The target is an Rrf2 family transcriptional regulator from Bacteroidota.

Target sequence: MLSQKCKYAIRAILHLATHTGTNEKKNIKVLAGELKIPTPYLGKILQGLVPKNIISSIKGPNGGFFMTEKNLKTPLITIVEAIDGLSFFETCGLGLEECSDTHPCPIHNDFKKIRTFYQNLLVKKTIGKFSVEIKDKEWSLVR

Starting binder sequence: DNGGYYRWEVERYPNGRVRIIVWYYYRGREYREEYDLEYDPDDFNGDEEELQNFLDATAEWWAKFLAKEVQ

Here is the predicted structure of the unmutated complex.
Amino acid sequence: MLSQKCKYAIRAILHLATHTGTNEKKNIKVLAGELKIPTPYLGKILQGLVPKNIISSIKGPNGGFFMTEKNLKTPLITIVEAIDGLSFFETCGLGLEECSDTHPCPIHNDFKKIRTFYQNLLVKKTIGKFSVEIKDKEWSLVR
Amino acid sequence: DNGGYYRWEVERYPNGRVRIIVWYYYRGREYREEYDLEYDPDDFNGDEEELQNFLDATAEWWAKFLAKEVQ
Repeated sequence: MLSQKCKYAIRAILHLATHTGTNEKKNIKVLAGELKIPTPYLGKILQGLVPKNIISSIKGPNGGFFMTEKNLKTPLITIVEAIDGLSFFETCGLGLEECSDTHPCPIHNDFKKIRTFYQNLLVKKTIGKFSVEIKDKEWSLVR
Repeated sequence: DNGGYYRWEVERYPNGRVRIIVWYYYRGREYREEYDLEYDPDDFNGDEEELQNFLDATAEWWAKFLAKEVQ
């Protein structure tokens, strides 16, 4: 299951990609307010992703965050890897530490199929591709 | 301000878990909202002052946000 930090990161990046043009910066306070995420919390998350080439920023009082064409080609799984790592996709469904392909729990094989399907979903979607789908279908990332 | 949210507390738990408690007054009664937060300790490199400032700013943001919602 995705962490709070990861969920907020995905929501923020997709929101930015959906509602701004390529290379169009948005002020962090405005972005945080639109998402109902605390500005300091969101700022810490997004700044951590800049060196990983997932999102871009301009520093300073007139700075902000923006998406480049390269950023938009990033798969959603890359965001998950950057924040949570990929261990969830290998984790036992019953929480057994020794559960593995060689020492399976009762649901191991079925749960592995579920995790693999979920992982493939995140691999198939890029930030840019999913943002177009969100816009075209008028889906919401803010309630 | 206008009978909105008045004060907050920050409770720290192991493994970067935090509870932010905001107390507000509405028509003479006191109400309470709680926000659970996870932060990454590695983001602060052991700088306790930076961490405390971050947590205080986050709690203040929630208090101000809720004060606007009550209005």

Every structure and every change in binding described here comes from computation, and none has been measured.

The first candidate is T58F. In the starting design, T58 sits on the binder's helix and rests against the target's P38. The edit is predicted to destabilize the complex severely, and no reliable bound arrangement emerges. An aromatic ring often pairs well with proline, but this one probably needs more room than the threonine leaves behind.

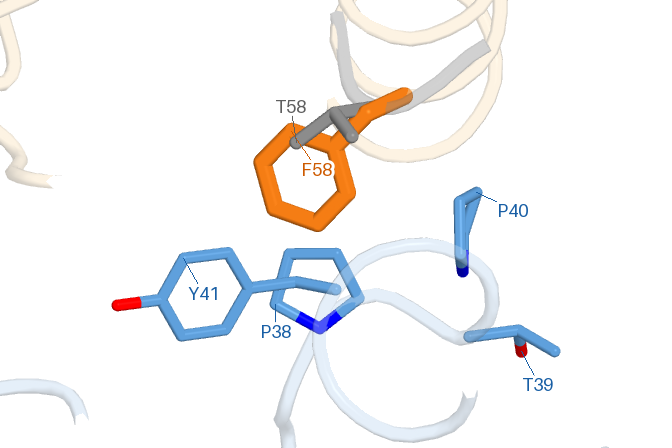
T58F is overlaid on the starting pose near target residues P38, T39, P40 and Y41, with the old side chain in gray, the new one in orange and the target's residues in blue. Here and below, any dashes link polar atoms that lie close in one sampled model; the text goes by what most predictions agree on, which may be fewer bonds.

T58R replaces the same threonine, again at its contact with the target's P38. This candidate is expected to be a much weaker binder than the start, and it cannot be placed on the target with confidence. Arginine is flexible, but it is also long and positively charged, which may suit it poorly to a tight spot on a target surface that already carries several lysines.

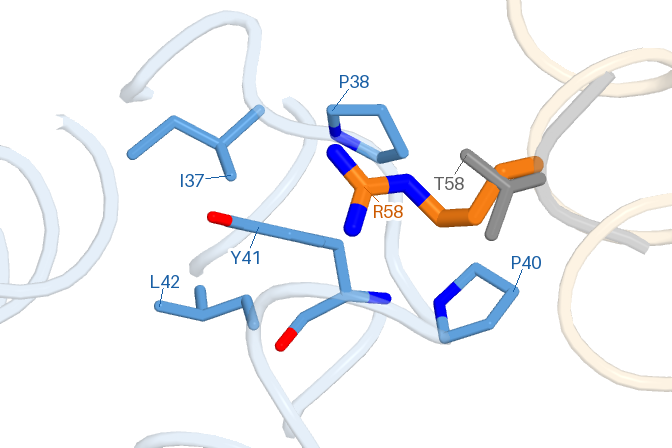
T58R is superimposed on the starting pose, with the target's I37, P38, P40, Y41 and L42.

F54A comes one helical turn earlier, where the binder's phenylalanine lies against the target's P40, Y41 and K44. The edit is predicted to impair binding heavily, leaving no dependable model of the complex. Alanine keeps the helix-friendly backbone but removes the whole ring, so the likely cost is the nonpolar surface that covered these target residues.

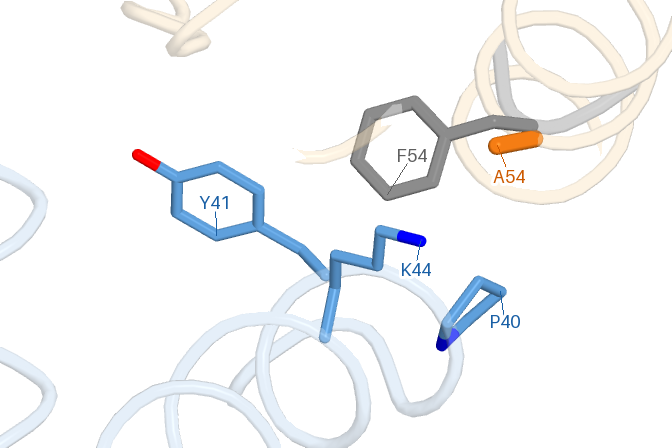
F54A is shown beside the target's P40, Y41 and K44.

F54E puts an acid in place of that same ring against the target's P40, Y41 and K44. A far weaker binder is expected, and the way it would dock is uncertain. Glutamate could in principle pair with the lysine, but it is a poor substitute for a flat, nonpolar face, and shielding its charge from water beside a proline and a tyrosine would probably be costly.

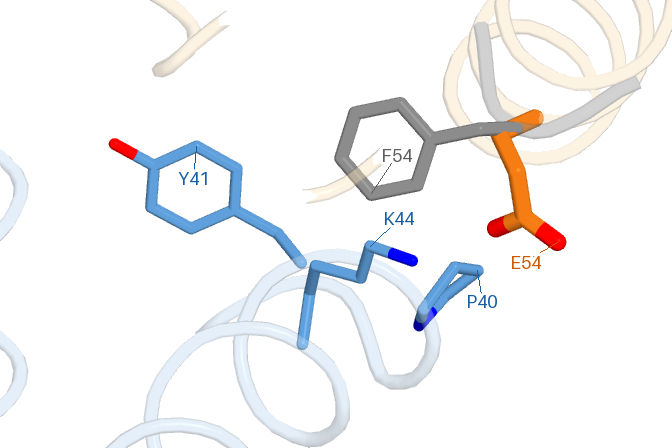
F54E is mapped onto the starting pose next to the target's P40, Y41 and K44.

T58N returns to the binder threonine that touches the target's P38. This edit is predicted to stabilize the complex, and the candidate becomes the best design so far. N58 now leans on the target's Y41, while the binder's F54 loses its contact with the target's P40. That rearrangement does not clearly account for the gain. Still, asparagine is close to threonine in size, and taken with phenylalanine and arginine it suggests that the position suits a compact, polar side chain.

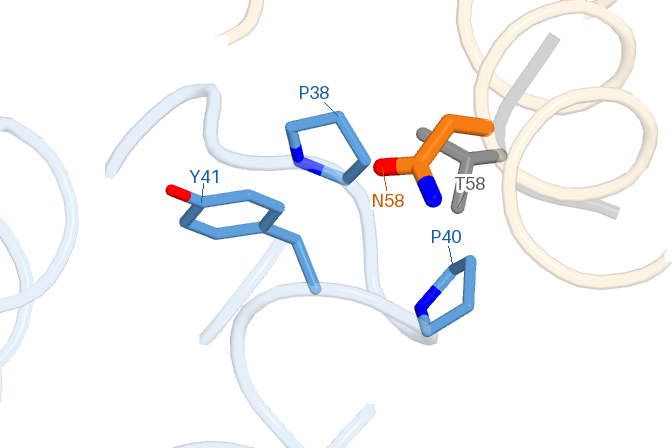
T58N appears with the target's P38, P40 and Y41.

With N58 carried forward, A57I changes its neighbor on the binder's helix, an alanine that touches the target's P40. The edit is predicted to destabilize the complex greatly, and no trustworthy binding mode is found. If a methyl group already reaches the proline, a bulky side chain that branches close to the backbone may simply hold the helix away from the target.

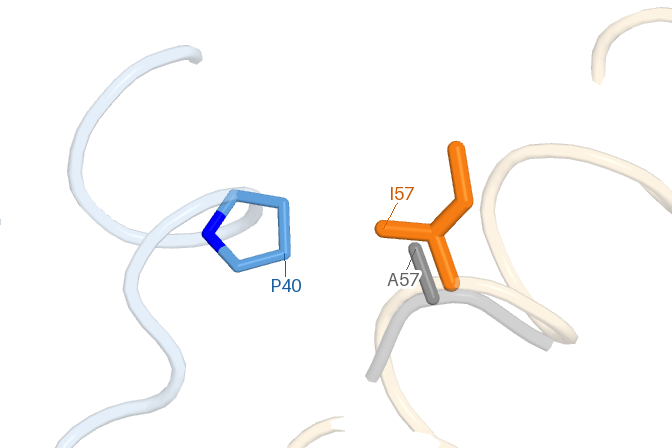
A57I is drawn with the target's P40.

L37F moves to the binder's third strand, where the leucine nestles against the target's Y41. Binding is predicted to be badly impaired, with no convincing placement of the binder. Two aromatic rings can stack, but only if there is space at the right angle. The larger, stiffer phenylalanine may disturb this strand, whose backbone on either side, at D36 and E38, hydrogen bonds to the target.

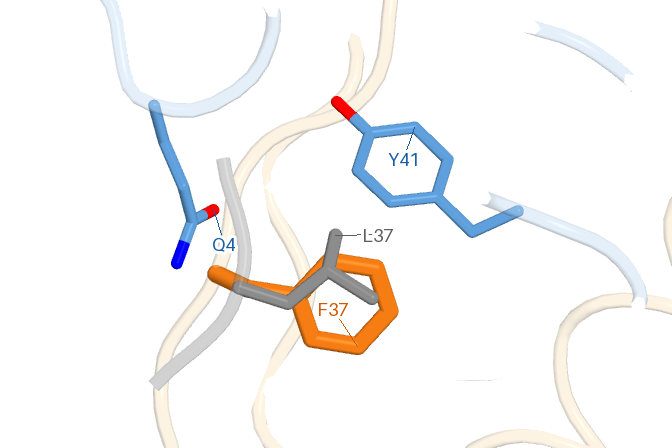
L37F is shown with the target's Q4 and Y41.

A57H again replaces the binder alanine facing the target's P40. Compared with the best design so far, this candidate is expected to be a far weaker binder, and its position on the target is unresolved. Histidine is much more polar than isoleucine, so their similar outcomes point toward bulk as the shared problem.

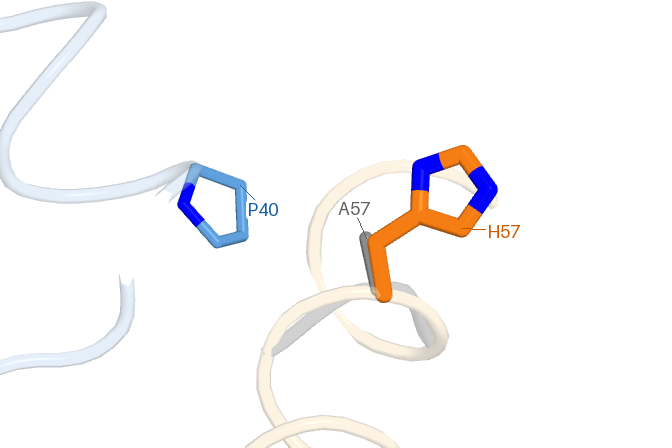
A57H sits opposite the target's P40.

A57D swaps that alanine, at the same contact with the target's P40, for an acid. It is predicted to improve binding, so the best design so far now carries A57D/T58N. D57 still rests on the proline and forms no new salt bridge, so the contacts alone do not explain the result. Aspartate is smaller than isoleucine or histidine and may fit where they do not, and its negative charge could be attracted at longer range to the target's lysines.

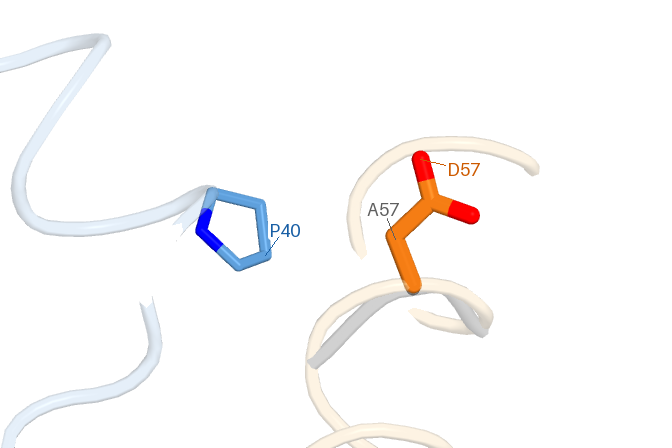
A57D is shown against the target's P40.

F54Y adds a hydroxyl to the binder's ring, which at this stage touches the target's Y41 and K44. The edit is predicted to destabilize the complex, though less drastically than the earlier edits here did relative to their parent design. Y54 keeps both contacts and also reaches the target's P40. Elsewhere, the binder's D40 and E50 lose their salt bridges to the target's K5 and K44, respectively, and its W61 comes off the target's P40. Keeping a ring seems to preserve the docking, but making room for the hydroxyl may shift the binder enough to spoil other pairings.

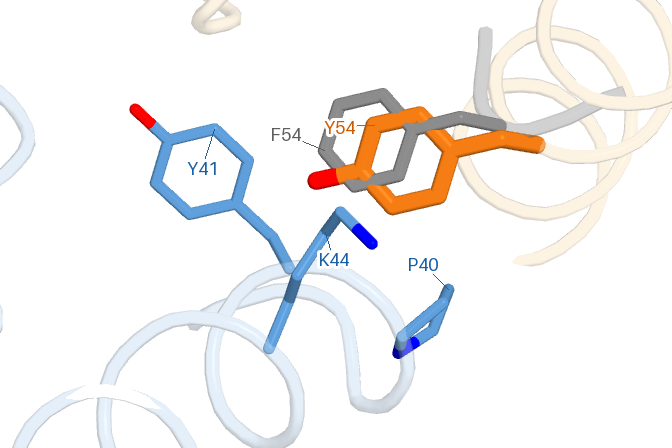
F54Y is drawn among the target's P40, Y41 and K44.

W62Y lies farther along the binder's helix, where the tryptophan meets the target's P38. A weaker binder is expected, and W62 stays. The tyrosine touches the same proline, so no change of partner explains the decline. Its smaller ring may cover the proline less fully, or give less support to the binder's own fold.

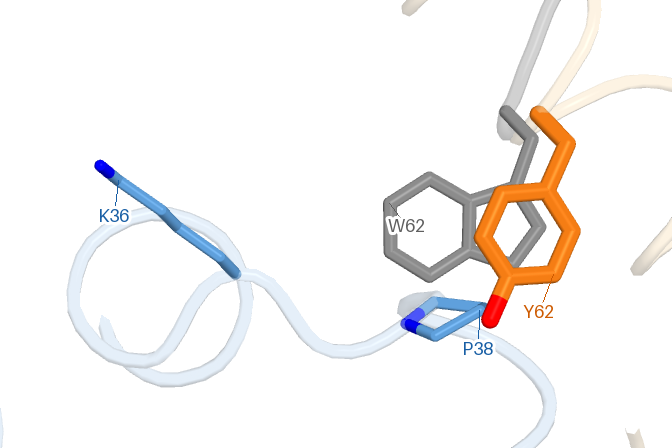
W62Y is shown near the target's K36 and P38.

N15Y alters a binder loop residue that has no lasting contact with the target. The edit is predicted to impair binding and is dropped. Y15 does not engage the target either, yet the salt bridge from binder D40 to target K5 disappears, as does the contact between binder W61 and target P40. Any effect is presumably indirect, perhaps because asparagine accommodates tight turns more easily than tyrosine does. The same two contacts vanish with F54Y, so they may be easily disturbed.

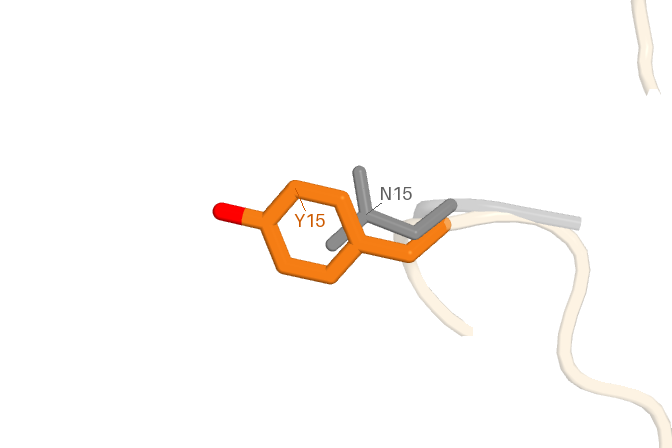
N15Y is shown with no target residue close enough to draw.

D43E lengthens an acid in a binder loop, where the aspartate forms a salt bridge with the target's K5 and lies against the target's K44. It is predicted to destabilize the complex sharply, and no credible docked structure results. Since the charge is unchanged, geometry is the likely cause. An extra methylene could misplace the carboxylate relative to the lysine or change the shape of the loop.

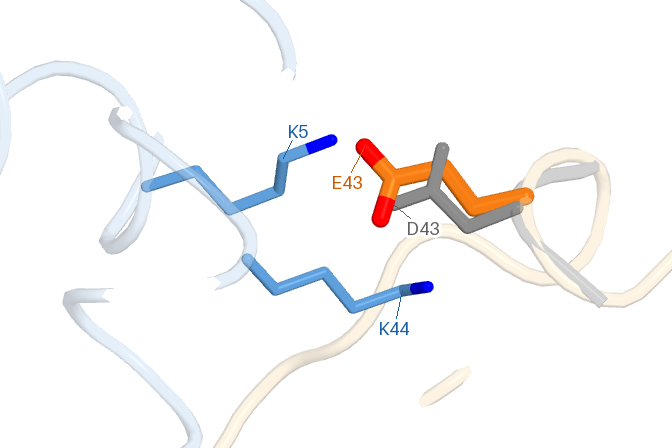
D43E is overlaid on the earlier design's pose, with the target's K5 and K44.

F54V revisits the binder phenylalanine that contacts the target's Y41 and K44. This candidate is expected to be a much weaker binder, with no well-defined position on the target. Valine is nonpolar, but it is short and less comfortable in a helix. Together with alanine, glutamate and tyrosine, it suggests that this site needs the reach and flat shape of an aromatic ring, preferably without a polar tip.

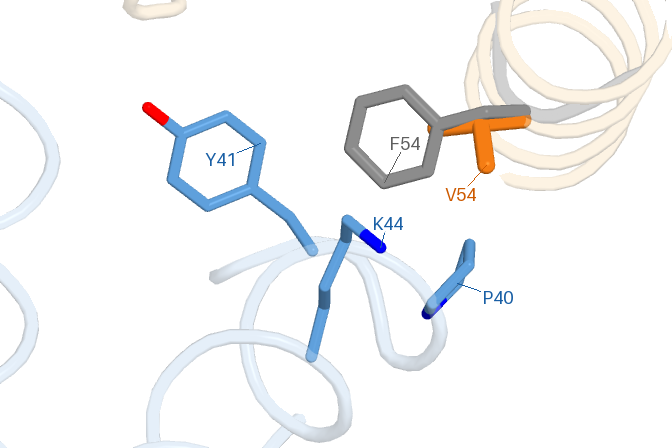
F54V is superimposed on the earlier design's pose beside the target's P40, Y41 and K44.

G16A adds a methyl group to a binder loop glycine that makes no consistent contact with the target. The edit is predicted to stabilize the complex and joins A57D/T58N in the best design so far. A16 also stays clear of the target, but the binder's D40 now lies against the target's K5 in addition to pairing with its charge. Alanine restricts the backbone more than glycine does and may steady the fold, although the contacts do not show how that would reach the interface.

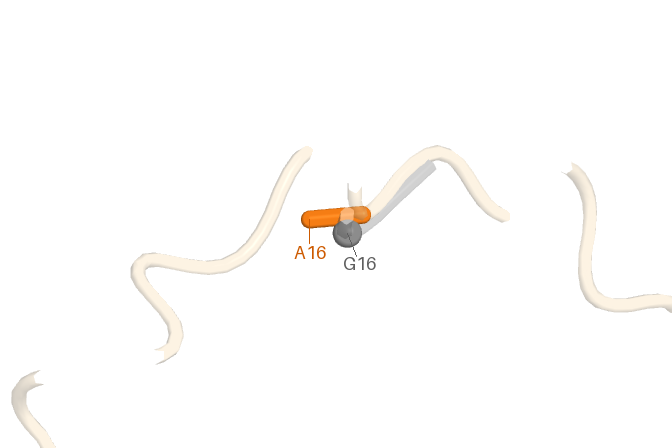
G16A is shown without target residues, as none lies near enough to be drawn.

D36E lengthens an acid on the binder's third strand, at a position that forms a backbone hydrogen bond with the target's Q4. Predicted binding is essentially unchanged, so D36 is retained. E36 makes the same hydrogen bond, probably because a main-chain interaction depends little on side-chain length. This contrasts with the same substitution at binder position 43, where the side chain itself makes the salt bridge.

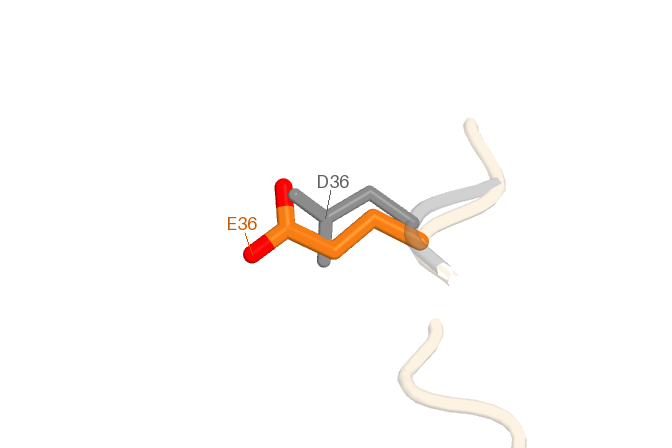
D36E is shown with no target residue near enough to include.

The best design overall is G16A/A57D/T58N, which is expected to be a far stronger binder than the starting design. Its complex is modelled with confidence, and in it N58 touches the target's P38, as the original threonine did.

Final binder sequence: DNGGYYRWEVERYPNARVRIIVWYYYRGREYREEYDLEYDPDDFNGDEEELQNFLDDNAEWWAKFLAKEVQ

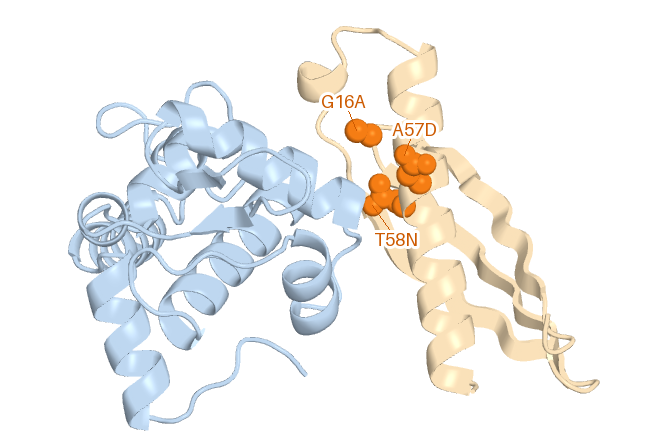
The whole final complex has the target in pale blue and the binder in pale orange, with the side chains that differ from the start as orange spheres.

For this target, the predictions favor a binder that covers the stretch from K36 to Y41 with aromatic and nonpolar side chains and meets K5 and K44 with acids. On the binder's helix, that means phenylalanine at position 54 against the target's Y41 and K44, and tryptophan at position 62 against the target's P38. The binder's W61 spans the target's K36 through P40 and hydrogen bonds to its T39, while binder F65 and F44 touch the target's K36 and K44, respectively, although none of these three was varied. Binder positions 57 and 58, facing the target's prolines, do best with the compact, polar aspartate and asparagine.

On the binder's strand, the predictions favor leucine at position 37 against the target's Y41, flanked by backbone hydrogen bonds from positions 36 and 38 to the target's Q4, and either acid serves at 36. Binder D40 and D43 pair with the target's K5, and binder E50 with its K44. Away from the interface, alanine is preferred to glycine at binder position 16, and asparagine to tyrosine at 15. The changes to avoid in the binder are bulky side chains at 57 or 58, phenylalanine at 37, a longer acid at 43, a smaller ring at 62, and removing or hydroxylating the ring at 54.